# Supplementary Note: Side-chain substitutions in a nanobody against small, acid-soluble spore protein I

The nanobody covered a largely helical surface of small, acid-soluble spore protein I from *Domibacillus*, with a loop at one edge of the site. The target sequence shown may be one domain of the protein. All structures and all changes in binding described here were computed, not measured.

Target sequence: MNLRNAIIQNLHGQNENQLSATIQDAVAQGEEKTLPGLGVMFELFWKNSQNDEKQVVLQKMASALQS

Starting nanobody sequence: QVQLQESGGGLVQAGGSLRLSCAASERSSRILTMGWFRQGPGKEREFAAAIFWSSGSTYYADSVKGRFTISRDNDKNTVYLQMNSLKPDDTAVYYCAALVHLLYGLPGDEGYYDYWGQGTQVTVSS

Predicted complex (target, then binder):
Amino acid sequence: MNLRNAIIQNLHGQNENQLSATIQDAVAQGEEKTLPGLGVMFELFWKNSQNDEKQVVLQKMASALQS
Amino acid sequence: QVQLQESGGGLVQAGGSLRLSCAASERSSRILTMGWFRQGPGKEREFAAAIFWSSGSTYYADSVKGRFTISRDNDKNTVYLQMNSLKPDDTAVYYCAALVHLLYGLPGDEGYYDYWGQGTQVTVSS
Repeated sequence: MNLRNAIIQNLHGQNENQLSATIQDAVAQGEEKTLPGLGVMFELFWKNSQNDEKQVVLQKMASALQS
Repeated sequence: QVQLQESGGGLVQAGGSLRLSCAASERSSRILTMGWFRQGPGKEREFAAAIFWSSGSTYYADSVKGRFTISRDNDKNTVYLQMNSLKPDDTAVYYCAALVHLLYGLPGDEGYYDYWGQGTQVTVSS
């Protein structure tokens, strides 16, 4: 078993409310160890989203990264 | 906070069976993985079995494959370890562990788990 598969196994079968709680918990932890899990979740979003949905996210990320 | 309470330990003859239970109480709405570890006399604590809560997928140490079965009851936030064909080498304190926070790691590693129980003694006599 690899790390990506372990993360997917923990997420598999979660509904939207459970996923929301998982994201909120990982962000609140603020630890380096939560970053791979958040990364896998973002990848799932990216692969399953339309271009307009991606653009909203990109605009918010770019704004958050402004100097 | 999650509290873990093991039960079901005891003395059993070699070749016998025993079923351990571990109940997760309060603030346990989001268990991701539960596992069992064991520490025999004079040995380091070692992985035995884990179950991914949402998928039901299981993962076992080679030393217990085919003899131990991990299972779960979602409604009771309880994990079980059915131990069959017990050997004297299975004598150990068995610890329940839980992952609640989605952390980097593998279920066979102690550092993967956020919470630990106090342990229950299993003694297998010859």

Both chains were numbered sequentially as shown, not by an antibody scheme. In the starting model, binder CDR2 lay over the target's first helix and the loop after it: Phe52 packed on target Met1, Ala6, Gln9 and Asn10, while Ser55 and Ser57 hydrogen-bonded to Gln9. From CDR1, Arg30 formed a salt bridge with target Asp25, and Leu32 and Thr33 met Asn10. CDR3 supplied the rest. Its His101 contacted Asp25 and Gln29, Leu102 sat among Asn10, Thr22 and Gly37, and Tyr104 packed on Leu3, Lys33 and Pro36. Each variant below was built on the incumbent, the best-ranked design at that point.

## L102N

This variant replaced Leu102 in CDR3 with Asn, and the predicted effect was negative. The incumbent was retained. Leu102 had packed on target Asn10, Thr22 and Gly37, whereas Asn102 was not placed reliably enough for its contacts to be read. The likely cause was the loss of a hydrophobic side chain in favor of a polar one.

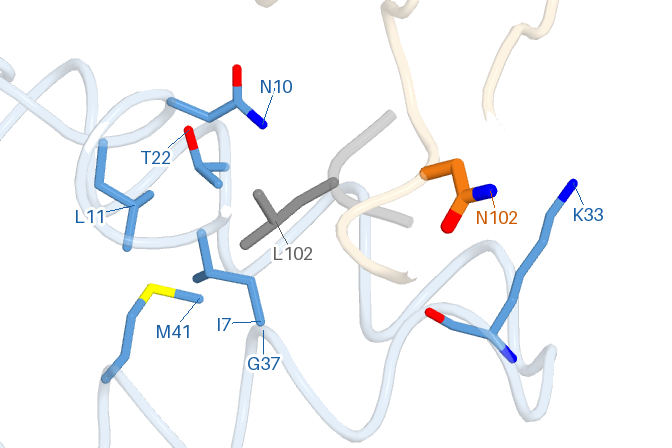
Binder substitution L102N, old side chain gray and new one orange, with target residues including Asn10, Thr22 and Gly37 in blue. Each close-up shows one of several predicted models, with close polar atoms joined by dashes; the text counts only contacts that most of the models share.

## S54I + S55A

Two neighboring CDR2 serines became Ile54 and Ala55. The variant was superior to the incumbent by the score and replaced it. Ser54 had made only marginal contact with the target, while Ile54 packed on Gly13 and Gln14. Ala55 kept the packing on His12 but gave up the hydrogen bond of Ser55 to Gln9. Leu102 also gained contact with target Leu11. The added hydrophobic bulk at position 54 may have outweighed the lost hydrogen bond, although the two substitutions were not separated.

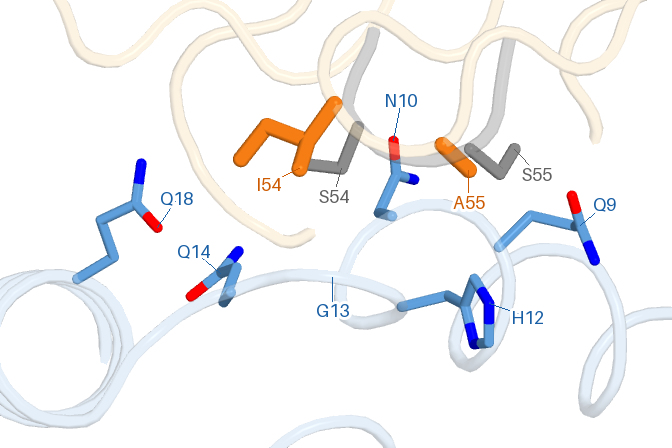
Binder substitutions S54I and S55A beside target Gln9, His12, Gly13 and Gln14.

## R30L

Arg30 in CDR1 was replaced by Leu, and the variant ranked level with the incumbent, which was kept. Arg30 had formed a salt bridge with target Asp25 and packed on Ala21; Leu30 packed on Gln18 instead. One plausible reading is that hydrophobic packing roughly compensated for the lost charge pairing.

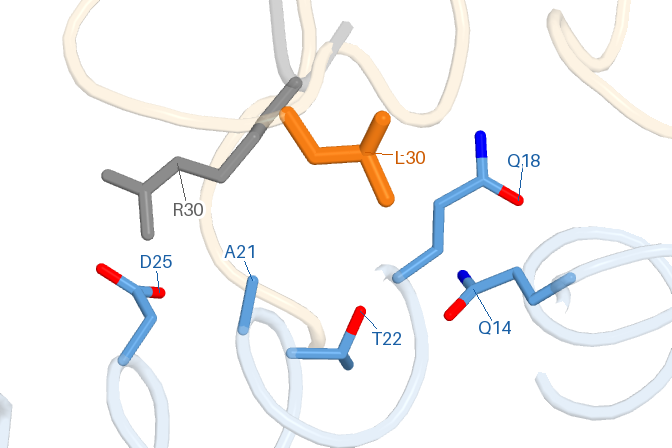
Binder substitution R30L near target Gln18, Ala21 and Asp25.

## G105R + L106Y

Adjacent CDR3 residues were changed to Arg105 and Tyr106. The variant ranked lower, leaving the incumbent in place. Arg105 touched target Leu3 and Ala6 only marginally, as Gly105 had. Tyr106 kept the contacts of Leu106 with Asn2 and Leu3 and added Met1. Elsewhere, Leu102 gained Ile7 but lost Leu11, Phe52 lost Ala6, and Tyr104 no longer packed on Lys33. The two larger side chains may have disturbed their neighbors, but their effects could not be told apart.

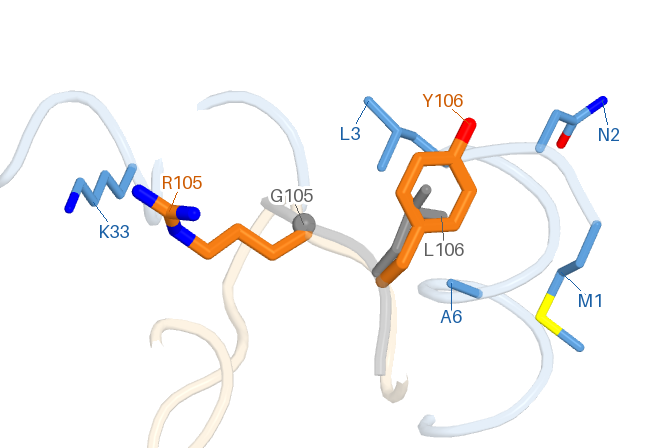
Binder substitutions G105R and L106Y beside target Met1, Asn2, Leu3 and Ala6.

## F52A + H101Y + L103Y

This variant combined Ala52 in CDR2 with Tyr101 and Tyr103 in CDR3. The predicted effect was strongly negative, and the incumbent stood. In the incumbent, Phe52 packed on target Met1, Ala6, Gln9 and Asn10, His101 engaged Asp25 and Gln29, and Leu103 packed on Lys33. None of the three replacements was placed confidently, so the new contacts are unknown. Ala52 was probably too small to replace the packing of Phe52, but the data do not assign the loss to any one substitution.

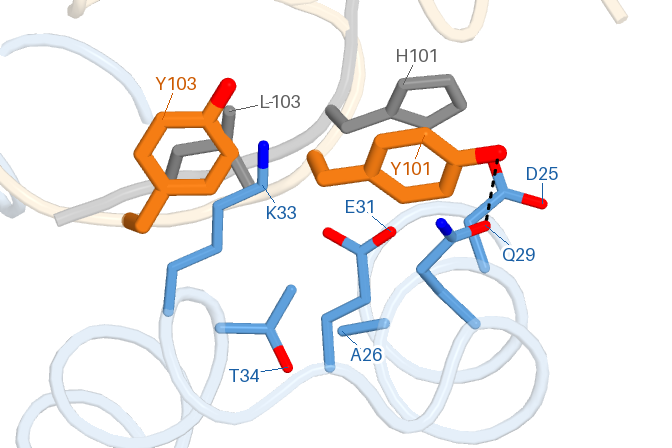
Binder substitutions H101Y and L103Y near target Asp25, Gln29 and Lys33.

## I54N + A55S

Here CDR2 received Asn54 and Ser55, and the variant was inferior by the score. The incumbent, with Ile54 and Ala55, was retained. Asn54 made only slight contact with target Asn10, His12 and Gln14, losing the packing of Ile54 on Gly13 and Gln14. Ser55 packed on His12 and restored a hydrogen bond to Gln9. That bond evidently did not rescue the prediction, perhaps because polar Asn54 could not replace the hydrophobic packing of Ile54.

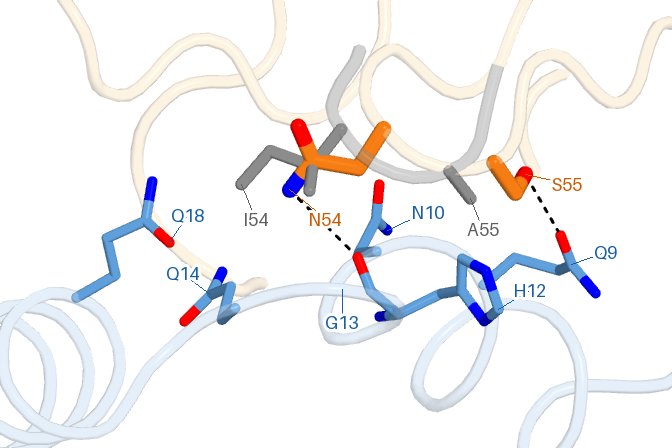
Binder substitutions I54N and A55S beside target Gln9, His12, Gly13 and Gln14.

## R30T + F52Y

Thr30 in CDR1 was combined with Tyr52 in CDR2, and the variant ranked far lower than the incumbent, which was kept. Arg30 had paired with target Asp25, and Phe52 had packed on Met1, Ala6, Gln9 and Asn10. Neither new side chain was placed with confidence. Loss of the Arg30 charge was probably not the whole cause, since R30L had left the prediction level, but the contributions of Thr30 and Tyr52 remained unresolved.

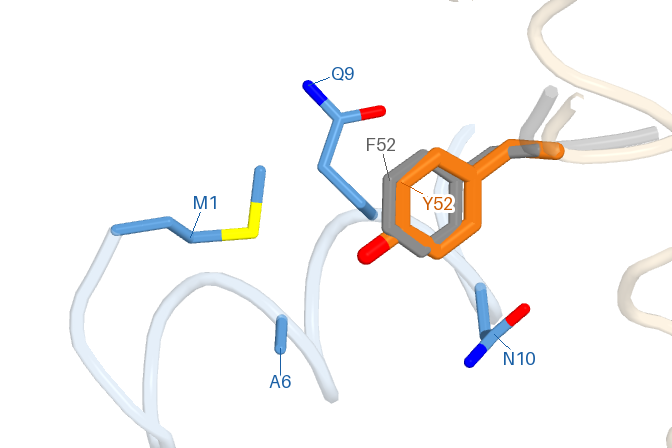
Binder substitution F52Y beside target Met1, Ala6, Gln9 and Asn10.

## L103I

Leu103 in CDR3 was replaced by its isomer Ile. The predicted effect was positive, and the variant became the incumbent. Both side chains packed on target Lys33. Nearby, Tyr104 gained packing on Ile7 and lost its packing on Lys33. These modest shifts do not clearly explain the higher rank.

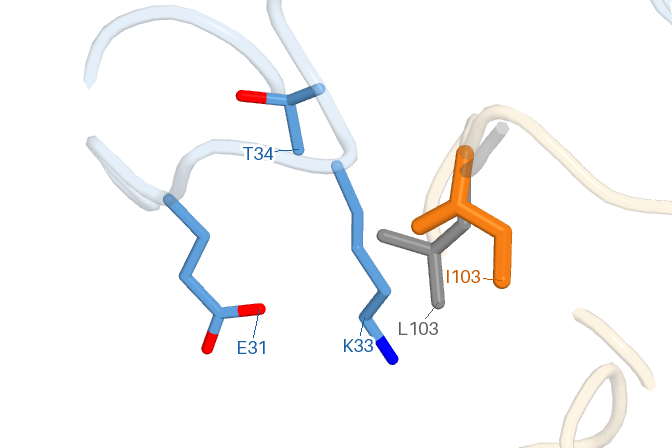
Binder substitution L103I near target Glu31, Lys33 and Thr34.

## I54N + A55S + G111D

The Asn54 and Ser55 pair was tested again, now with Ile103 in the background and with Asp111 added in CDR3. The variant ranked below the incumbent, which did not change. Asn54 again made only marginal contacts, and Ser55 again hydrogen-bonded to target Gln9. Asp111 formed a salt bridge with Lys33, which Gly111 had only grazed. This new charge pairing apparently did not make up for the other changes, of which the lost hydrophobic packing of Ile54 was a likely part.

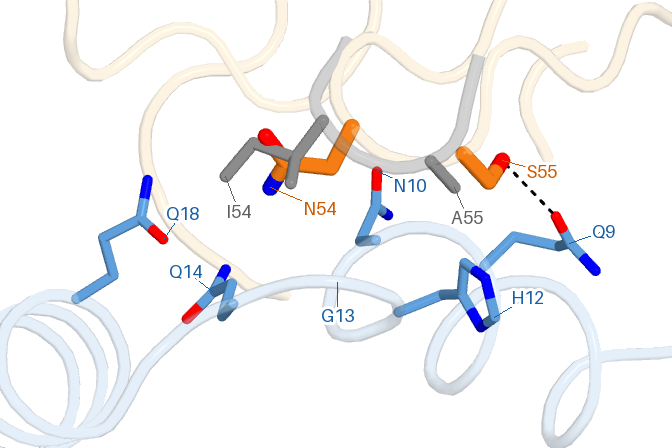
Binder substitutions I54N and A55S beside target Gln9, His12, Gly13 and Gln14.

## R30L + Y104W + G108D

This variant joined Leu30 in CDR1 to Trp104 and Asp108 in CDR3. It was superior to the incumbent by the score and took its place. Leu30 packed on target Gln18, replacing the contacts of Arg30 with Ala21 and Thr22. Trp104 kept the packing of Tyr104 on Leu3, Ile7 and Pro36, kept the backbone-to-backbone hydrogen bond with Lys33, and added Arg4. Residue 108 had no steady target contact before or after. The larger aromatic surface of Trp104 may have helped, but the gain belongs to the combination.

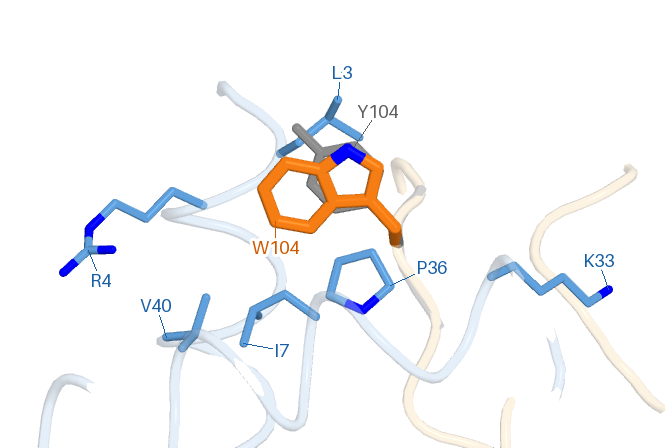
Binder substitution Y104W near target Leu3, Arg4, Ile7 and Pro36.

## A55Q + L102R + W104V

Gln55 in CDR2 was combined with Arg102 and Val104 in CDR3, and the predicted effect was strongly negative. The incumbent remained. It had used Ala55 against target His12, Leu102 among Ile7, Asn10, Leu11, Thr22 and Gly37, and Trp104 across Leu3, Arg4, Ile7 and Pro36. None of the replacements was placed reliably. Exchanging hydrophobic Leu102 for a charged residue was probably unfavorable, though its share of the loss is unknown.

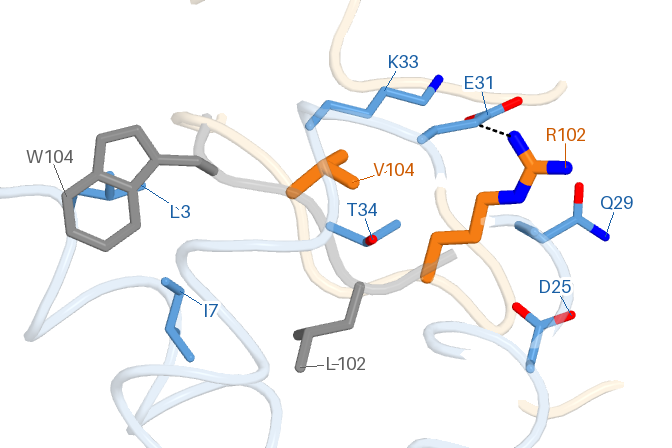
Binder substitutions L102R and W104V near target Leu3, Ile7, Asp25 and Lys33.

## L30F + Y59M + L102V

Phe30, Met59 and Val102 were introduced together. The variant ranked far below the incumbent, which was kept. Phe30 retained target Gln18 and added Gln14, and Met59 still packed on Met1, as Tyr59 had. Val102, however, kept only Ile7, losing Asn10, Leu11, Thr22 and Gly37. Leu106 and Pro107 also lost contact with Met1. The shorter Val102 side chain is a plausible contributor, not a proven sole cause.

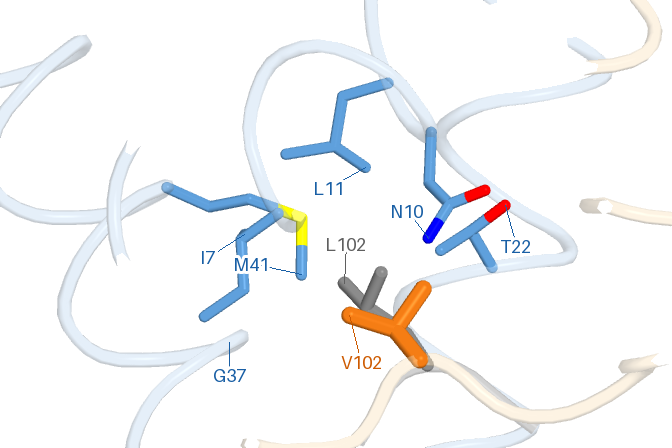
Binder substitution L102V among target Ile7, Asn10, Leu11, Thr22 and Gly37.

## F52Y + I103Y + W104M

Tyr52, Tyr103 and Met104 were combined, with a negative predicted effect that left the incumbent in place. Tyr52 kept target Met1, Gln9 and Asn10 but lost Ala6. Tyr103 gained a hydrogen bond to Glu31 and packing on Thr34 while still packing on Lys33. Met104 preserved the backbone hydrogen bond with Lys33 but lost Arg4. Leu102 lost Asn10, and Leu106 lost Asn2. The gains around Tyr103 evidently did not offset the rest, perhaps partly because Met104 lacked an aromatic ring.

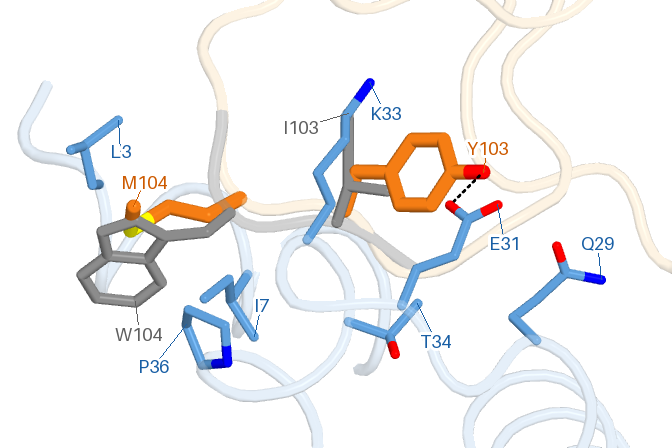
Binder substitutions I103Y and W104M near target Leu3, Ile7, Glu31, Lys33 and Pro36.

## F52L

Phe52 was replaced by Leu as a single substitution, and the variant was far inferior by the score. The incumbent was unchanged. Leu52 kept packing on target Gln9 and Asn10 but lost Met1 and Ala6. Contacts also disappeared elsewhere: the Ser57 hydrogen bond to Gln9, the packing of Leu102 on Asn10 and that of Leu106 on Asn2. Because nothing else was altered, the loss can be assigned to this position, probably reflecting the smaller, non-aromatic side chain.

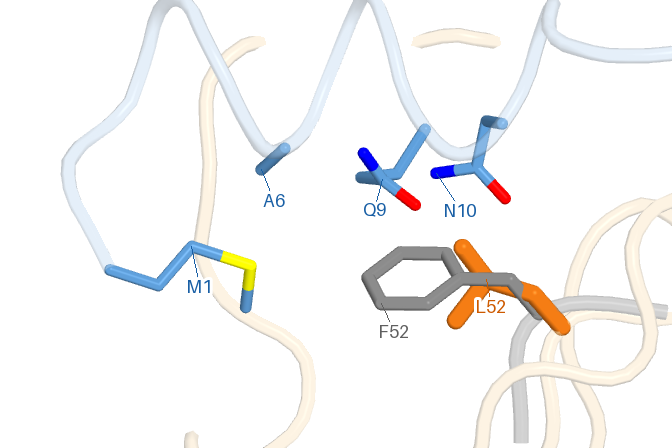
Binder substitution F52L beside target Met1, Ala6, Gln9 and Asn10.

## F52Y + I54S + H101R

This variant carried Tyr52, Ser54 and Arg101, and it ranked far lower than the incumbent, which was retained. Tyr52 again lacked the Ala6 contact. The Ser54 side chain hydrogen-bonded to the target backbone at His12, Gly13 and Gln14, and Ala55 gained a backbone-to-backbone hydrogen bond with His12. Arg101 gave up the contacts of His101 with Asp25 and Gln29, forming a salt bridge with Glu31 instead. Leu102 exchanged Asn10 for Met41, and Leu106 lost Met1 and Asn2. Arg101 also lay close to Lys33, where repulsion between like charges may have contributed.

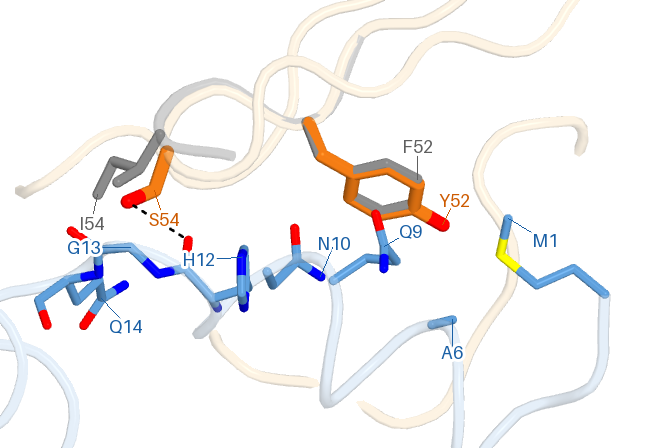
Binder substitutions F52Y and I54S beside target Met1, Ala6, His12, Gly13 and Gln14.

## F52I + Y112F

Ile52 in CDR2 was paired with Phe112 in CDR3, and the predicted effect was strongly negative. The incumbent was kept. Phe52 had its usual packing on target Met1, Ala6, Gln9 and Asn10, and Tyr112 had hydrogen-bonded to Asn10. Neither replacement was confidently placed. Loss of the aromatic ring at position 52 was a likely contributor, in line with F52L; the effect of Phe112 could not be isolated.

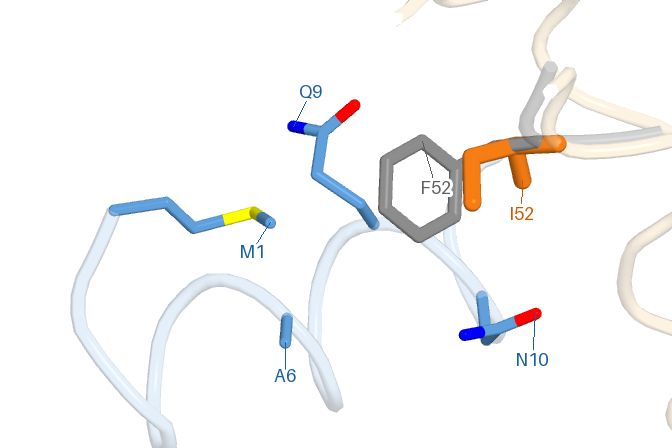
Binder substitution F52I beside target Met1, Ala6, Gln9 and Asn10.

## L30R + I54S + I103R

Arg30, Ser54 and Arg103 were introduced together. The variant ranked lower, and the incumbent stayed. Arg30 only grazed target Ala21 and Thr22, without the Gln18 packing of Leu30. The Ser54 side chain hydrogen-bonded to the backbone of Asn10 and His12 and still packed on Gly13, and Ala55 gained a backbone-to-backbone hydrogen bond with His12. Leu102 lost Asn10. Arg103 packed on Lys33, and the proximity of two positive charges may have been unfavorable.

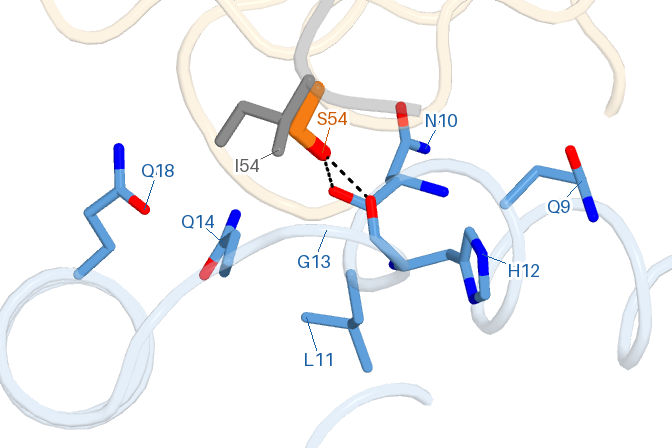
Binder substitution I54S near target Asn10, His12, Gly13 and Gln14.

## L30I + H101Y

Ile30 in CDR1 was combined with Tyr101 in CDR3, and the variant was inferior to the incumbent by the score. Ile30 kept target Gln18 and added Ala21. Tyr101 packed on Asp25 and Gln29, as His101 had, but lost the hydrogen bond to Asp25, while Ser29 gained one to the same residue. The contacts were thus largely exchanged rather than lost, and they do not clearly explain the lower rank.

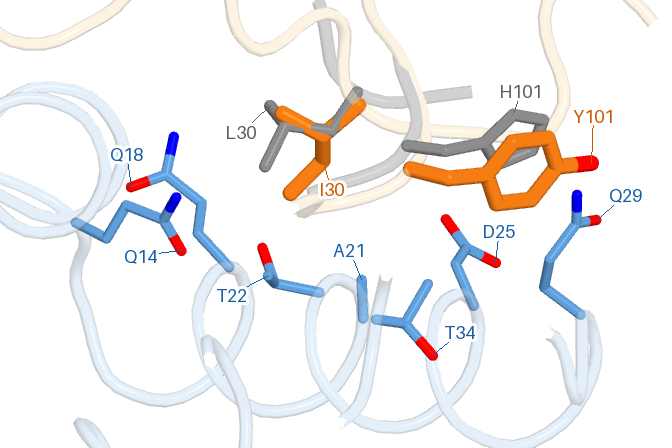
Binder substitutions L30I and H101Y near target Gln18, Ala21, Asp25 and Gln29.

## Final design

The overall best design was the R30L + Y104W + G108D variant, which also carried S54I, S55A and L103I from earlier incumbents. It ranked far above the starting design, and its interface was modelled with confidence.

Final nanobody sequence: QVQLQESGGGLVQAGGSLRLSCAASERSSLILTMGWFRQGPGKEREFAAAIFWIAGSTYYADSVKGRFTISRDNDKNTVYLQMNSLKPDDTAVYYCAALVHLIWGLPDDEGYYDYWGQGTQVTVSS

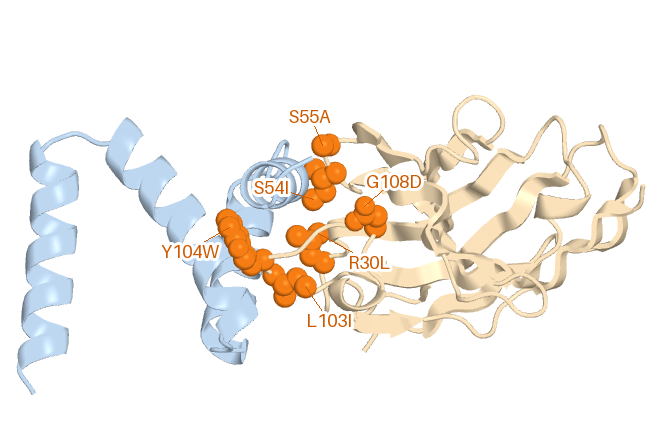
The whole final complex, with the target pale blue, the binder pale orange and the side chains that differ from the start shown as orange spheres.

## What this target wanted from a binder

The predictions most clearly favored Phe at position 52, against target Met1, Ala6, Gln9 and Asn10. Leu alone was far inferior there, and every variant containing Ala, Ile or Tyr also ranked lower. Even Tyr, close in shape, lost Ala6 wherever it was placed confidently.

Position 102 favored Leu, which reached Ile7, Asn10, Leu11, Thr22 and Gly37. Asn was inferior on its own; Arg and Val appeared only in combinations that ranked far lower.

At position 104, a large aromatic residue over Leu3, Ile7 and Pro36 looked favorable. Trp belonged to the best combination, and variants with Val or Met ranked lower, but its effect was never isolated. Position 103 favored Ile over Leu beside Lys33, while Tyr and Arg occurred only in lower-ranked combinations.

In CDR2, Ile54 with Ala55 was favored over polar pairs near His12, Gly13 and Gln14, even when Ser55 regained its hydrogen bond to Gln9. His101, facing Asp25 and Gln29, was best left in place, though its replacements were always tested alongside others. Position 30 tolerated Arg or Leu about equally when tested alone.

Overall, the predictions favored well-fitted hydrophobic and aromatic side chains over added polar contacts. They advised caution with smaller or polar replacements at the packed positions and with positive charge near Lys33, and they suggested that a new hydrogen bond or salt bridge should not be assumed to repay lost packing.